A nanobody against the SH2 domain of phospholipase C gamma-1

Our target is an SH2 domain of human 1-phosphatidylinositol 4,5-bisphosphate phosphodiesterase gamma-1: WYHASLTRAQAEHMLMRVPRDGAFLVRKRNEPNSYAISFRAEGKIKHCRVQQEGQTVMLGNSEFDSLVDLISYYEKHPLYRKMKLRYPI

Our starting binder is a 122-residue nanobody: EVQVVESGGGLVQPGGSLRLSCAASGFTSSSIIFEIGWYRQAPGNQHERVAIIDDAGDTEYPDSVKGRFTISRDNAKNTGYLQMNSLKSEDTAVYYCATDILLPGGGIYEYWGQGTQVTVSS

Computed backbone of the complex, before any changes:
């Protein structure tokens, strides 16, 4: 699910081809130590920024030990309303 | 309880300007607004998205308002703004603010205001 060289527009095109809520990917953003989770929810493509802070990653004020741990958490807990991350692309 | 309140609507002549505000409140300081969007609805029409700003400051506009509308946000005040310039009669609508908010304990939720009327009439 990790994409080191994927733009916001390219992520939207990839997710549009998978009509399943919970489809997602992670991409590296141009800003240093910055990633995005791009996902499909309620027929829309949404993007959340994830910031690398030393050895941990932040989504908002929630801290995780790694991107893997962050994704694993939101596979079990809703990320957007009732939507969990379900279908890595 | 989370509340989203729009303000700044009113009556304006064609070519005029208005600035709308969208204040979000009722959540803890550990909550984060990920996205602020402005939408409008004229009678008999569906909602049209007119501006989005994300938590990184990136914006998107449809061609119908590009160059005339500018969205901004003040994260310290949990407030978004929509500057509307060169208003036309076809911009007449109820304008809604929608916010995507990450609450403590995980999860992003979308909250909508009640809307503010913008009327562009000669």
């Amino acid at each position: 699910w990790y994409h080191a060289s994927l733009t916001r527009a390219q992520a939207e095109h990839m997710l549009m081809r998978v009509p399943r809520d919970g489809a997602f990917l992670v991409r590296k953003r141009n800003e240093p130590n910055s990633y995005a989770i791009s996902f499909r929810a309620e027929g829309k493509i949404k993007h959340c920024r994830v910031q690398q802070e030393g050895q941990t990653v932040m989504l908002g004020n929630s801290e995780f030990d790694s991107l893997v741990d962050l994704i694993s958490y939101y596979e079990k807990h809703p990320l957007y309303r009732k939507m969990k991350l379900r279908y890595p692309i | 309880e989370v509340q989203v309140v729009e303000s700044g609507g009113g009556l304006v002549q064609p070519g005029g300007s208005l600035r709308l505000s969208c204040a979000a409140s009722g959540f803890t300081s550990s909550s984060i607004i990920f996205e602020i969007g402005w939408y409008r609805q004229a009678p008999g029409n569906q909602h049209e998205r007119v501006a989005i700003i994300d938590d990184a400051g990136d914006t998107e506009y449809p061609d119908s308002v590009k160059g005339r509308f500018t969205i901004s946000r003040d994260n310290a005040k949990n407030t978004g703004y929509l500057q509307m310039n060169s208003l036309k009669s076809e911009d007449t609508a109820v304008y809604y603010c929608a916010t995507d908010i990450l609450l403590p304990g995980g999860g992003i939720y979308e909250y909508w205001g009640q809307g503010t009327q913008v009327t562009v009439s000669s």

The site is rich in positive charge: target Arg8 lies on a helix, Arg27, Lys44, Lys46 and Arg49 on strands, and Arg29 and Arg81 in loops. Target Cys48, Leu59, Gly60, Leu79 and Tyr80 offer uncharged surface. Residues are numbered sequentially along each chain, with no antibody numbering scheme. Nobody has measured binding here; every structure and outcome is a computed prediction.

Q: Our first mutant is p.Phe34Tyr + p.Glu35Trp + p.Ile108Val. In the binder's CDR1, Phe34 rests on target Cys48 and Leu59, and Glu35 forms a salt bridge with target Lys46. In CDR3, Ile108 nestles against target Cys48, Leu79 and Tyr80, with backbone hydrogen bonds to Leu79 and Arg81. Should this be considered a gain-of-binding variant?

A: No, it is predicted to lose binding, so the starting design remains the current lead. No reliable pose emerges. Crowding in CDR1 or thinner packing in CDR3 could contribute, but we cannot separate them.

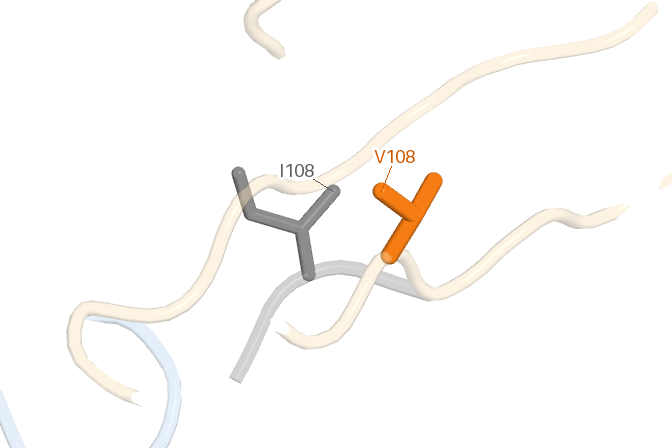
Close-up of p.Ile108Val with the old binder overlaid on the new pose, the old side chain gray and the new orange; target residues, blue elsewhere, are too distant to appear. Throughout, dashed lines are the polar contacts of just the one model drawn; the description keeps to bonds found in a majority of the models.

Q: Binder Asp100 pairs with target Lys46, and its CDR3 neighbor Leu102 leans on target Leu59. Should p.Asp100Tyr + p.Leu102Val go into the affinity-maturation round?

A: No; in the prediction it undermines binding. Its placement is uncertain, but tyrosine cannot supply a negative charge for the lysine and valine has less reach than leucine, so either could be responsible.

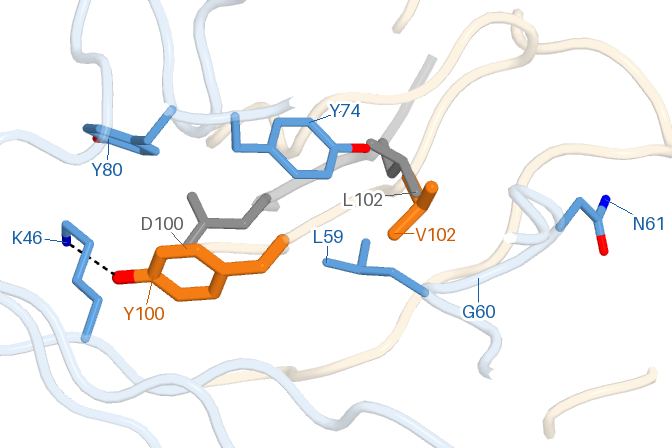
Here p.Asp100Tyr + p.Leu102Val appears with target residues including Lys46, Leu59 and Tyr80.

Q: Also in CDR3, Gly106 grazes target Tyr74, and Glu110 makes a salt bridge with target Arg81. Does p.Gly106Tyr + p.Glu110Tyr hurt or help binding?

A: It hurts predicted binding and leaves no trustworthy pose. Removing an acid beside this basic surface is a plausible cause, although the added bulk at binder position 106 may matter too.

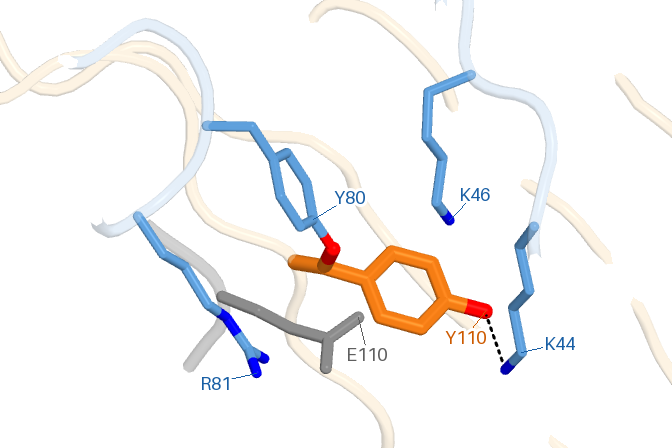
The substitution p.Glu110Tyr is shown with target Lys44, Lys46, Tyr80 and Arg81.

Q: In CDR1, Ser29 brushes target Asn61 and Phe34 covers target Cys48 and Leu59, while Leu103 in CDR3 has no regular partner. Does p.Ser29Phe + p.Phe34Ile + p.Leu103Glu gain or lose affinity?

A: Neither; predicted affinity is about the same, and the current lead stays. Binder Phe29 and Glu103 make no lasting contact, and Ile34 only skims target His47 and Cys48. Elsewhere, the binder's framework Arg49 gains a salt bridge to target Glu12, and binder Ile52 meets target Arg8. Target Arg49 gains packing from binder Ala56 but loses its salt bridge to binder Asp55. These changes may cancel out.

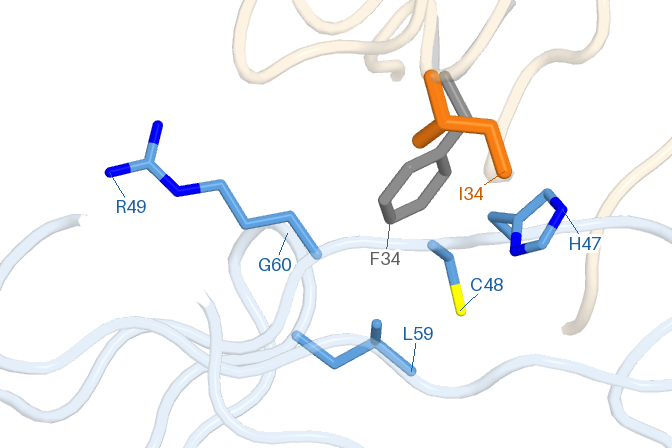
The substitution p.Phe34Ile is shown with target His47, Cys48, Arg49, Leu59 and Gly60.

Q: In CDR2, Asp58 pairs with target Arg29, while Glu60 lies near another negative charge, target Glu12. Is binding impaired by p.Asp58Glu + p.Glu60Asp?

A: Probably, according to the prediction, and we keep the current lead. Both substitutions preserve charge and alter length by a single carbon. With no dependable pose, the contacts offer no explanation.

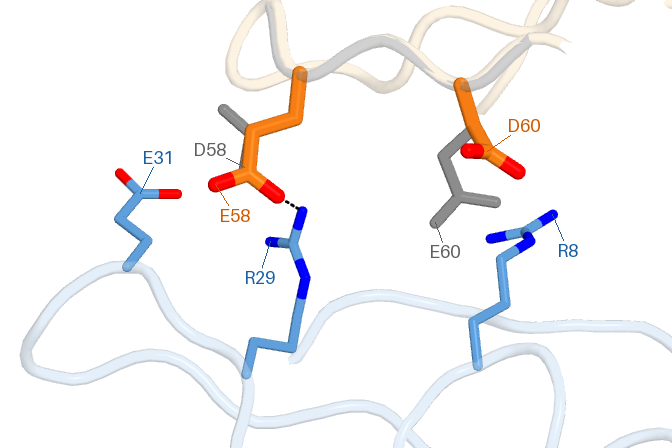
An overlay of the old binder on the new pose shows p.Asp58Glu + p.Glu60Asp with target Arg8, Arg29 and Glu31.

Q: Binder Ile32 in CDR1 sits against target Gly60, Asp58 pairs with target Arg29, and Gly106 just reaches target Tyr74. Is it correct to say that p.Ile32Val + p.Asp58Glu + p.Gly106Arg outperforms the current lead?

A: Correct; its predicted binding is slightly better, and it becomes the current lead. Val32 and Glu58 keep their predecessors' contacts, and Arg106 lightly touches target Arg81. Two salt bridges disappear, from binder Glu35 to target Lys46 and from binder Asp54 to target Arg8, so the contacts do not account for the small gain.

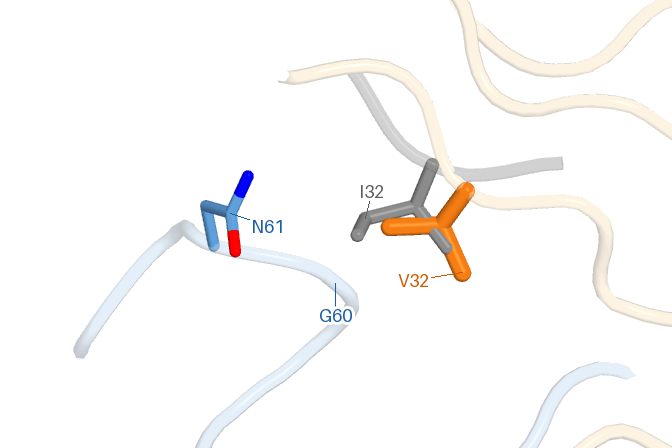
The substitution p.Ile32Val is shown beside target Gly60 and Asn61.

Q: In this lead, binder Asp54 pairs with target Arg29, Asp55 with target Arg49, and Glu110 with target Lys44 and Lys46. Should p.Asp54Gln + p.Asp55Glu + p.Glu110Val be considered a gain-of-binding variant?

A: No, it shows a large predicted loss, with no convincing pose. Two acids that faced positive partners are gone and a third is lengthened, which likely spoils the match of charges in both CDR2 and CDR3.

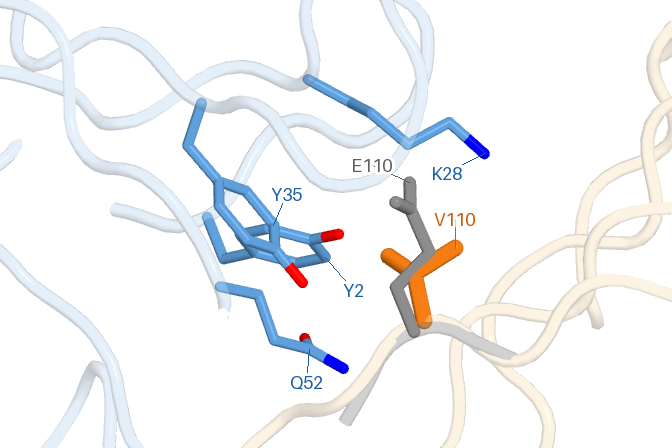
With the old binder overlaid on the new pose, p.Glu110Val appears with target Tyr2, Lys28, Tyr35 and Gln52.

Q: Binder Val32 rests on target Gly60, Glu58 pairs with target Arg29, and Asp100 lies against target Lys46 in a salt bridge. Should p.Val32Ala + p.Glu58Tyr + p.Asp100Tyr go into affinity maturation?

A: No; it is expected to undermine binding severely, and its position on the target is unresolved. Trading two acids for bulky neutral rings is a likely cause, and alanine also offers less surface for packing.

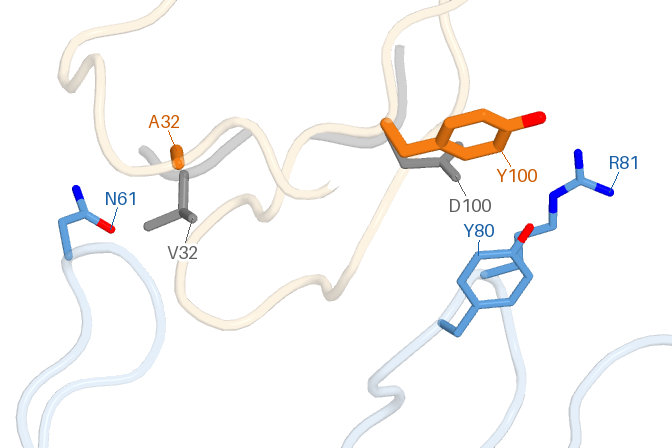
An overlay of the old binder on the new pose shows p.Val32Ala + p.Asp100Tyr with target Asn61, Tyr80 and Arg81.

Q: Binder Ile108 fits against target Cys48, Leu79 and Tyr80, where the two backbones hydrogen-bond, and Tyr109 lies on target Arg81. Does p.Ile108Tyr + p.Tyr109Gln hurt or help?

A: It hurts computed binding, and we cannot trust any new contacts. Tyrosine may be too large for the isoleucine's place, while glutamine lacks the flat aromatic face that suits an arginine.

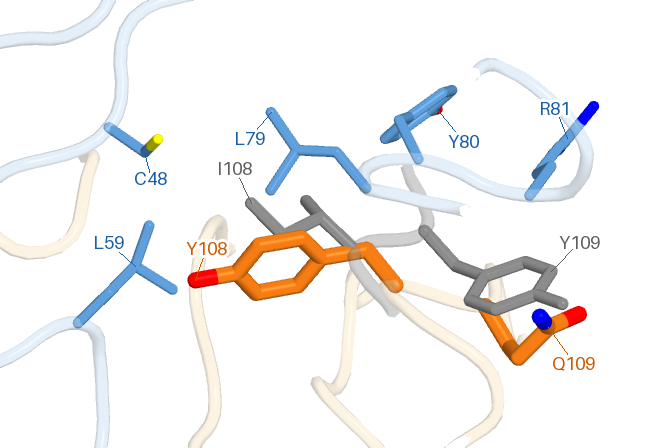
Here p.Ile108Tyr + p.Tyr109Gln appears with target Cys48, Leu59, Leu79, Tyr80 and Arg81.

Q: Take binder Phe34, on target Cys48 and Leu59, and Glu58, paired with target Arg29. Does p.Phe34Ile + p.Glu58Asp gain or lose affinity?

A: Neither; modelled affinity is essentially unchanged, and the current lead stands. Ile34 contacts target Cys48, and Asp58 keeps the salt bridge, though close to the like charge of target Glu31. Binder Glu110 gains packing against target Tyr80, while Asp55 loses its packing against target Arg49. The ring at binder position 34 seems dispensable, and either acid can serve at 58.

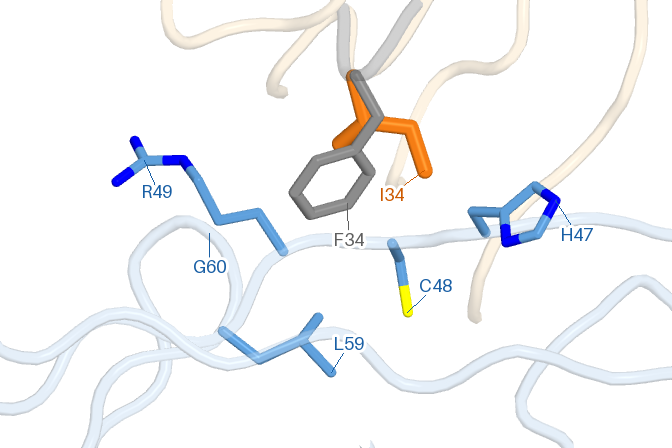
This view of p.Phe34Ile includes target His47, Cys48, Arg49, Leu59 and Gly60.

Q: Binder Glu58 holds target Arg29, Ile108 covers target Cys48, Leu79 and Tyr80, and Glu110 bridges target Lys44 and Lys46. Is binding impaired by p.Glu58Phe + p.Ile108Phe + p.Glu110Leu?

A: Yes, the predicted impairment is large, and no credible pose remains. Hydrophobic side chains presumably cannot replace those salt bridges, and a ring at binder position 108 may disturb the backbone pairing.

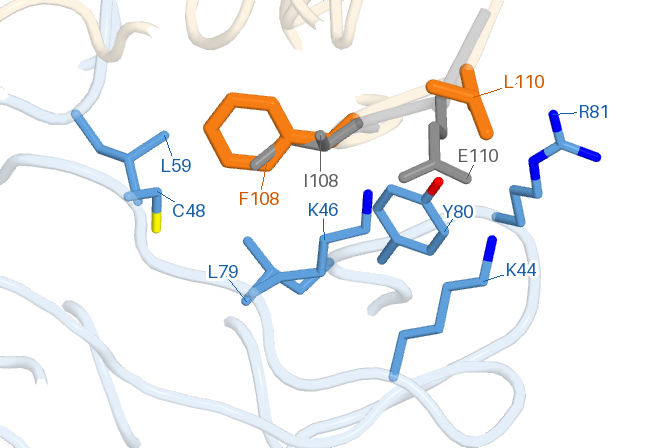
Here p.Ile108Phe + p.Glu110Leu appears with target residues including Lys44, Lys46, Cys48, Leu79 and Tyr80.

Q: In the current lead's CDR2, Ala56 rests on target Arg49, and Glu60 forms a salt bridge with target Arg8. Is it correct to say that p.Ala56Gly + p.Glu60Asp outperforms that lead?

A: Correct; it is predicted to bind better, and both substitutions are carried forward. Gly56 brushes target Arg29, Glu31 and Arg49, Asp60 has no consistent partner, and binder Phe34 adds contact with target Gly60. Glycine's flexibility may let the loop settle, but the contacts give no clear reason, and neither substitution earns the credit alone.

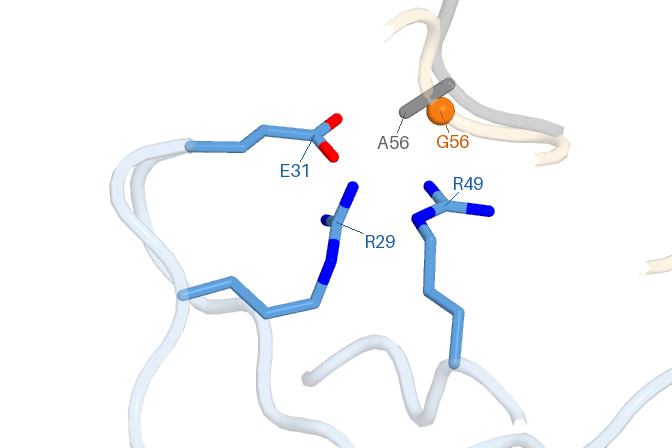
The substitution p.Ala56Gly is shown with target Arg29, Glu31 and Arg49.

Q: Binder Gly56 now has those light contacts, Leu102 skims target Leu59 and Gly60, and Glu110 still pairs with target Lys44 and Lys46. Should p.Gly56Tyr + p.Leu102Tyr + p.Glu110Trp be considered a gain-of-binding variant?

A: No, computed binding falls sharply, and the binder cannot be placed reliably. Three large aromatic side chains may crowd the interface, and the two lysines again lose an acidic partner.

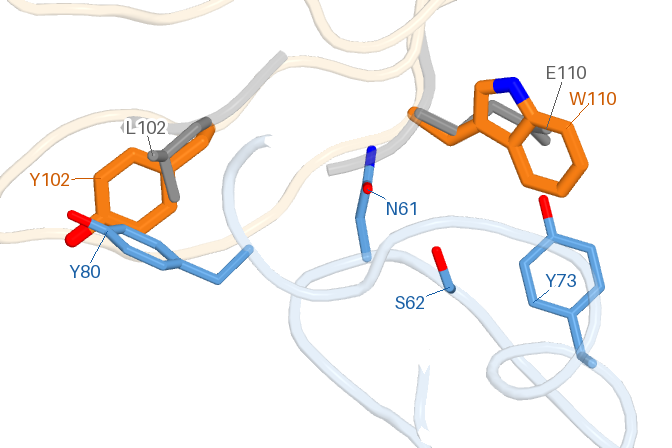
With the old binder overlaid on the new pose, p.Leu102Tyr + p.Glu110Trp appears with target Asn61, Ser62, Tyr73 and Tyr80.

Q: Binder Asp55 pairs with target Arg49, Glu58 engages target Arg29 and the backbone of Asn30, and Ile108 keeps its seat on target Cys48, Leu79 and Tyr80. Should p.Asp55Trp + p.Glu58Tyr + p.Ile108Ser go into affinity maturation?

A: No; it is predicted to weaken binding greatly. We have no secure pose, but can infer a cost from removing two CDR2 acids and putting a small polar serine against hydrophobic surface.

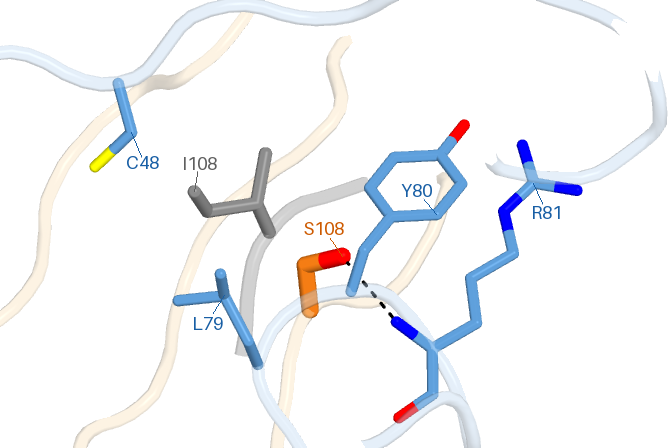
The substitution p.Ile108Ser is shown with target Cys48, Leu79, Tyr80 and Arg81.

Q: Binder Phe34 spans target Cys48, Leu59 and Gly60, Glu58 engages target Arg29 and Asn30, and Glu110 bridges target Lys44 and Lys46. Does p.Phe34Val + p.Glu58Gln + p.Glu110Gln hurt or help?

A: It hurts predicted binding and is set aside. Val34 makes no stable contact, Gln58 lies against target Arg29 with a hydrogen bond in place of the salt bridge, and Gln110 only grazes target Lys46 and Tyr80. Binder Val32 gains contact with target Asn61, and Glu35 pairs again with target Lys46. However, binder Arg49 loses its salt bridge to target Glu12, and binder Ile52 and Asp100 lose packing against target Arg8 and Lys46, respectively. Glutamine has nearly glutamate's shape, which suggests that charge matters, though the valine may share the blame.

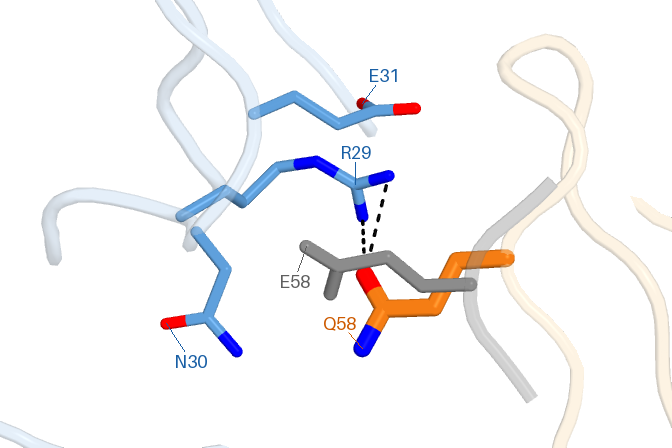
The substitution p.Glu58Gln is shown with target Arg29, Asn30 and Glu31.

Q: In CDR1, Thr28 has no regular partner, while Phe34 lies across target Cys48, Leu59 and Gly60. Does p.Thr28Ser + p.Phe34Thr gain or lose affinity?

A: It gains predicted affinity and becomes the current lead. Neither new residue touches the target consistently, and binder Asp100 loses packing against target Lys46 while keeping the salt bridge. The contacts leave this gain unexplained, and either substitution could be behind it.

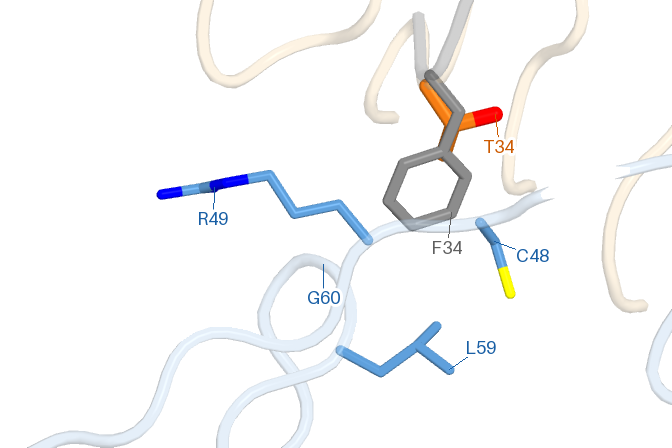
The substitution p.Phe34Thr is shown with target Cys48, Arg49, Leu59 and Gly60.

The best design overall carries p.Thr28Ser + p.Ile32Val + p.Phe34Thr + p.Ala56Gly + p.Asp58Glu + p.Glu60Asp + p.Gly106Arg. It is predicted to bind far better than the start, with moderate confidence in the modelled interface.

Its sequence is: EVQVVESGGGLVQPGGSLRLSCAASGFSSSSVITEIGWYRQAPGNQHERVAIIDDGGETDYPDSVKGRFTISRDNAKNTGYLQMNSLKSEDTAVYYCATDILLPGRGIYEYWGQGTQVTVSS

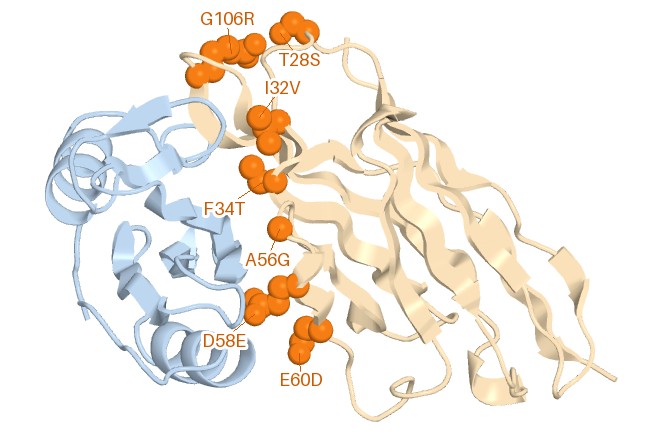
The whole final complex shows the target in pale blue and the binder in pale orange, with side chains that differ from the start as orange spheres.

What, then, does this target want? The predictions favor acids facing its basic residues. In CDR2, Asp54 pairs with target Arg29, Asp55 with target Arg49, and Glu58 with target Arg27 and Arg29. In CDR3, Asp100 pairs with target Lys46, and Glu110 with target Lys44 and Lys46. Target Arg8 receives a salt bridge from binder Glu35 and packing from binder Ile52 and Asp60. It also lies near the like charge of binder Arg49, which pairs with target Glu12.

For packing, the predictions favor keeping moderate aliphatic side chains: binder Val32 on target Gly60, Leu102 on target Leu59, and Ile108 on target Cys48 and Tyr80, with its backbone bonded to target Leu79 and Arg81. Binder Tyr109 adds a ring against target Arg81, and Ser30 a backbone hydrogen bond with target Asn61. Small residues suffice at binder positions 34 and 56.

The predictions argue against removing the acids at binder positions 58, 100 and 110, or replacing Ile108. Every mutant that does so fares worse, although each carries other substitutions too. They also favor judging substitutions in context, since binder Glu58 and Asp60 probably set the starting design back when introduced together, yet both belong to the best design.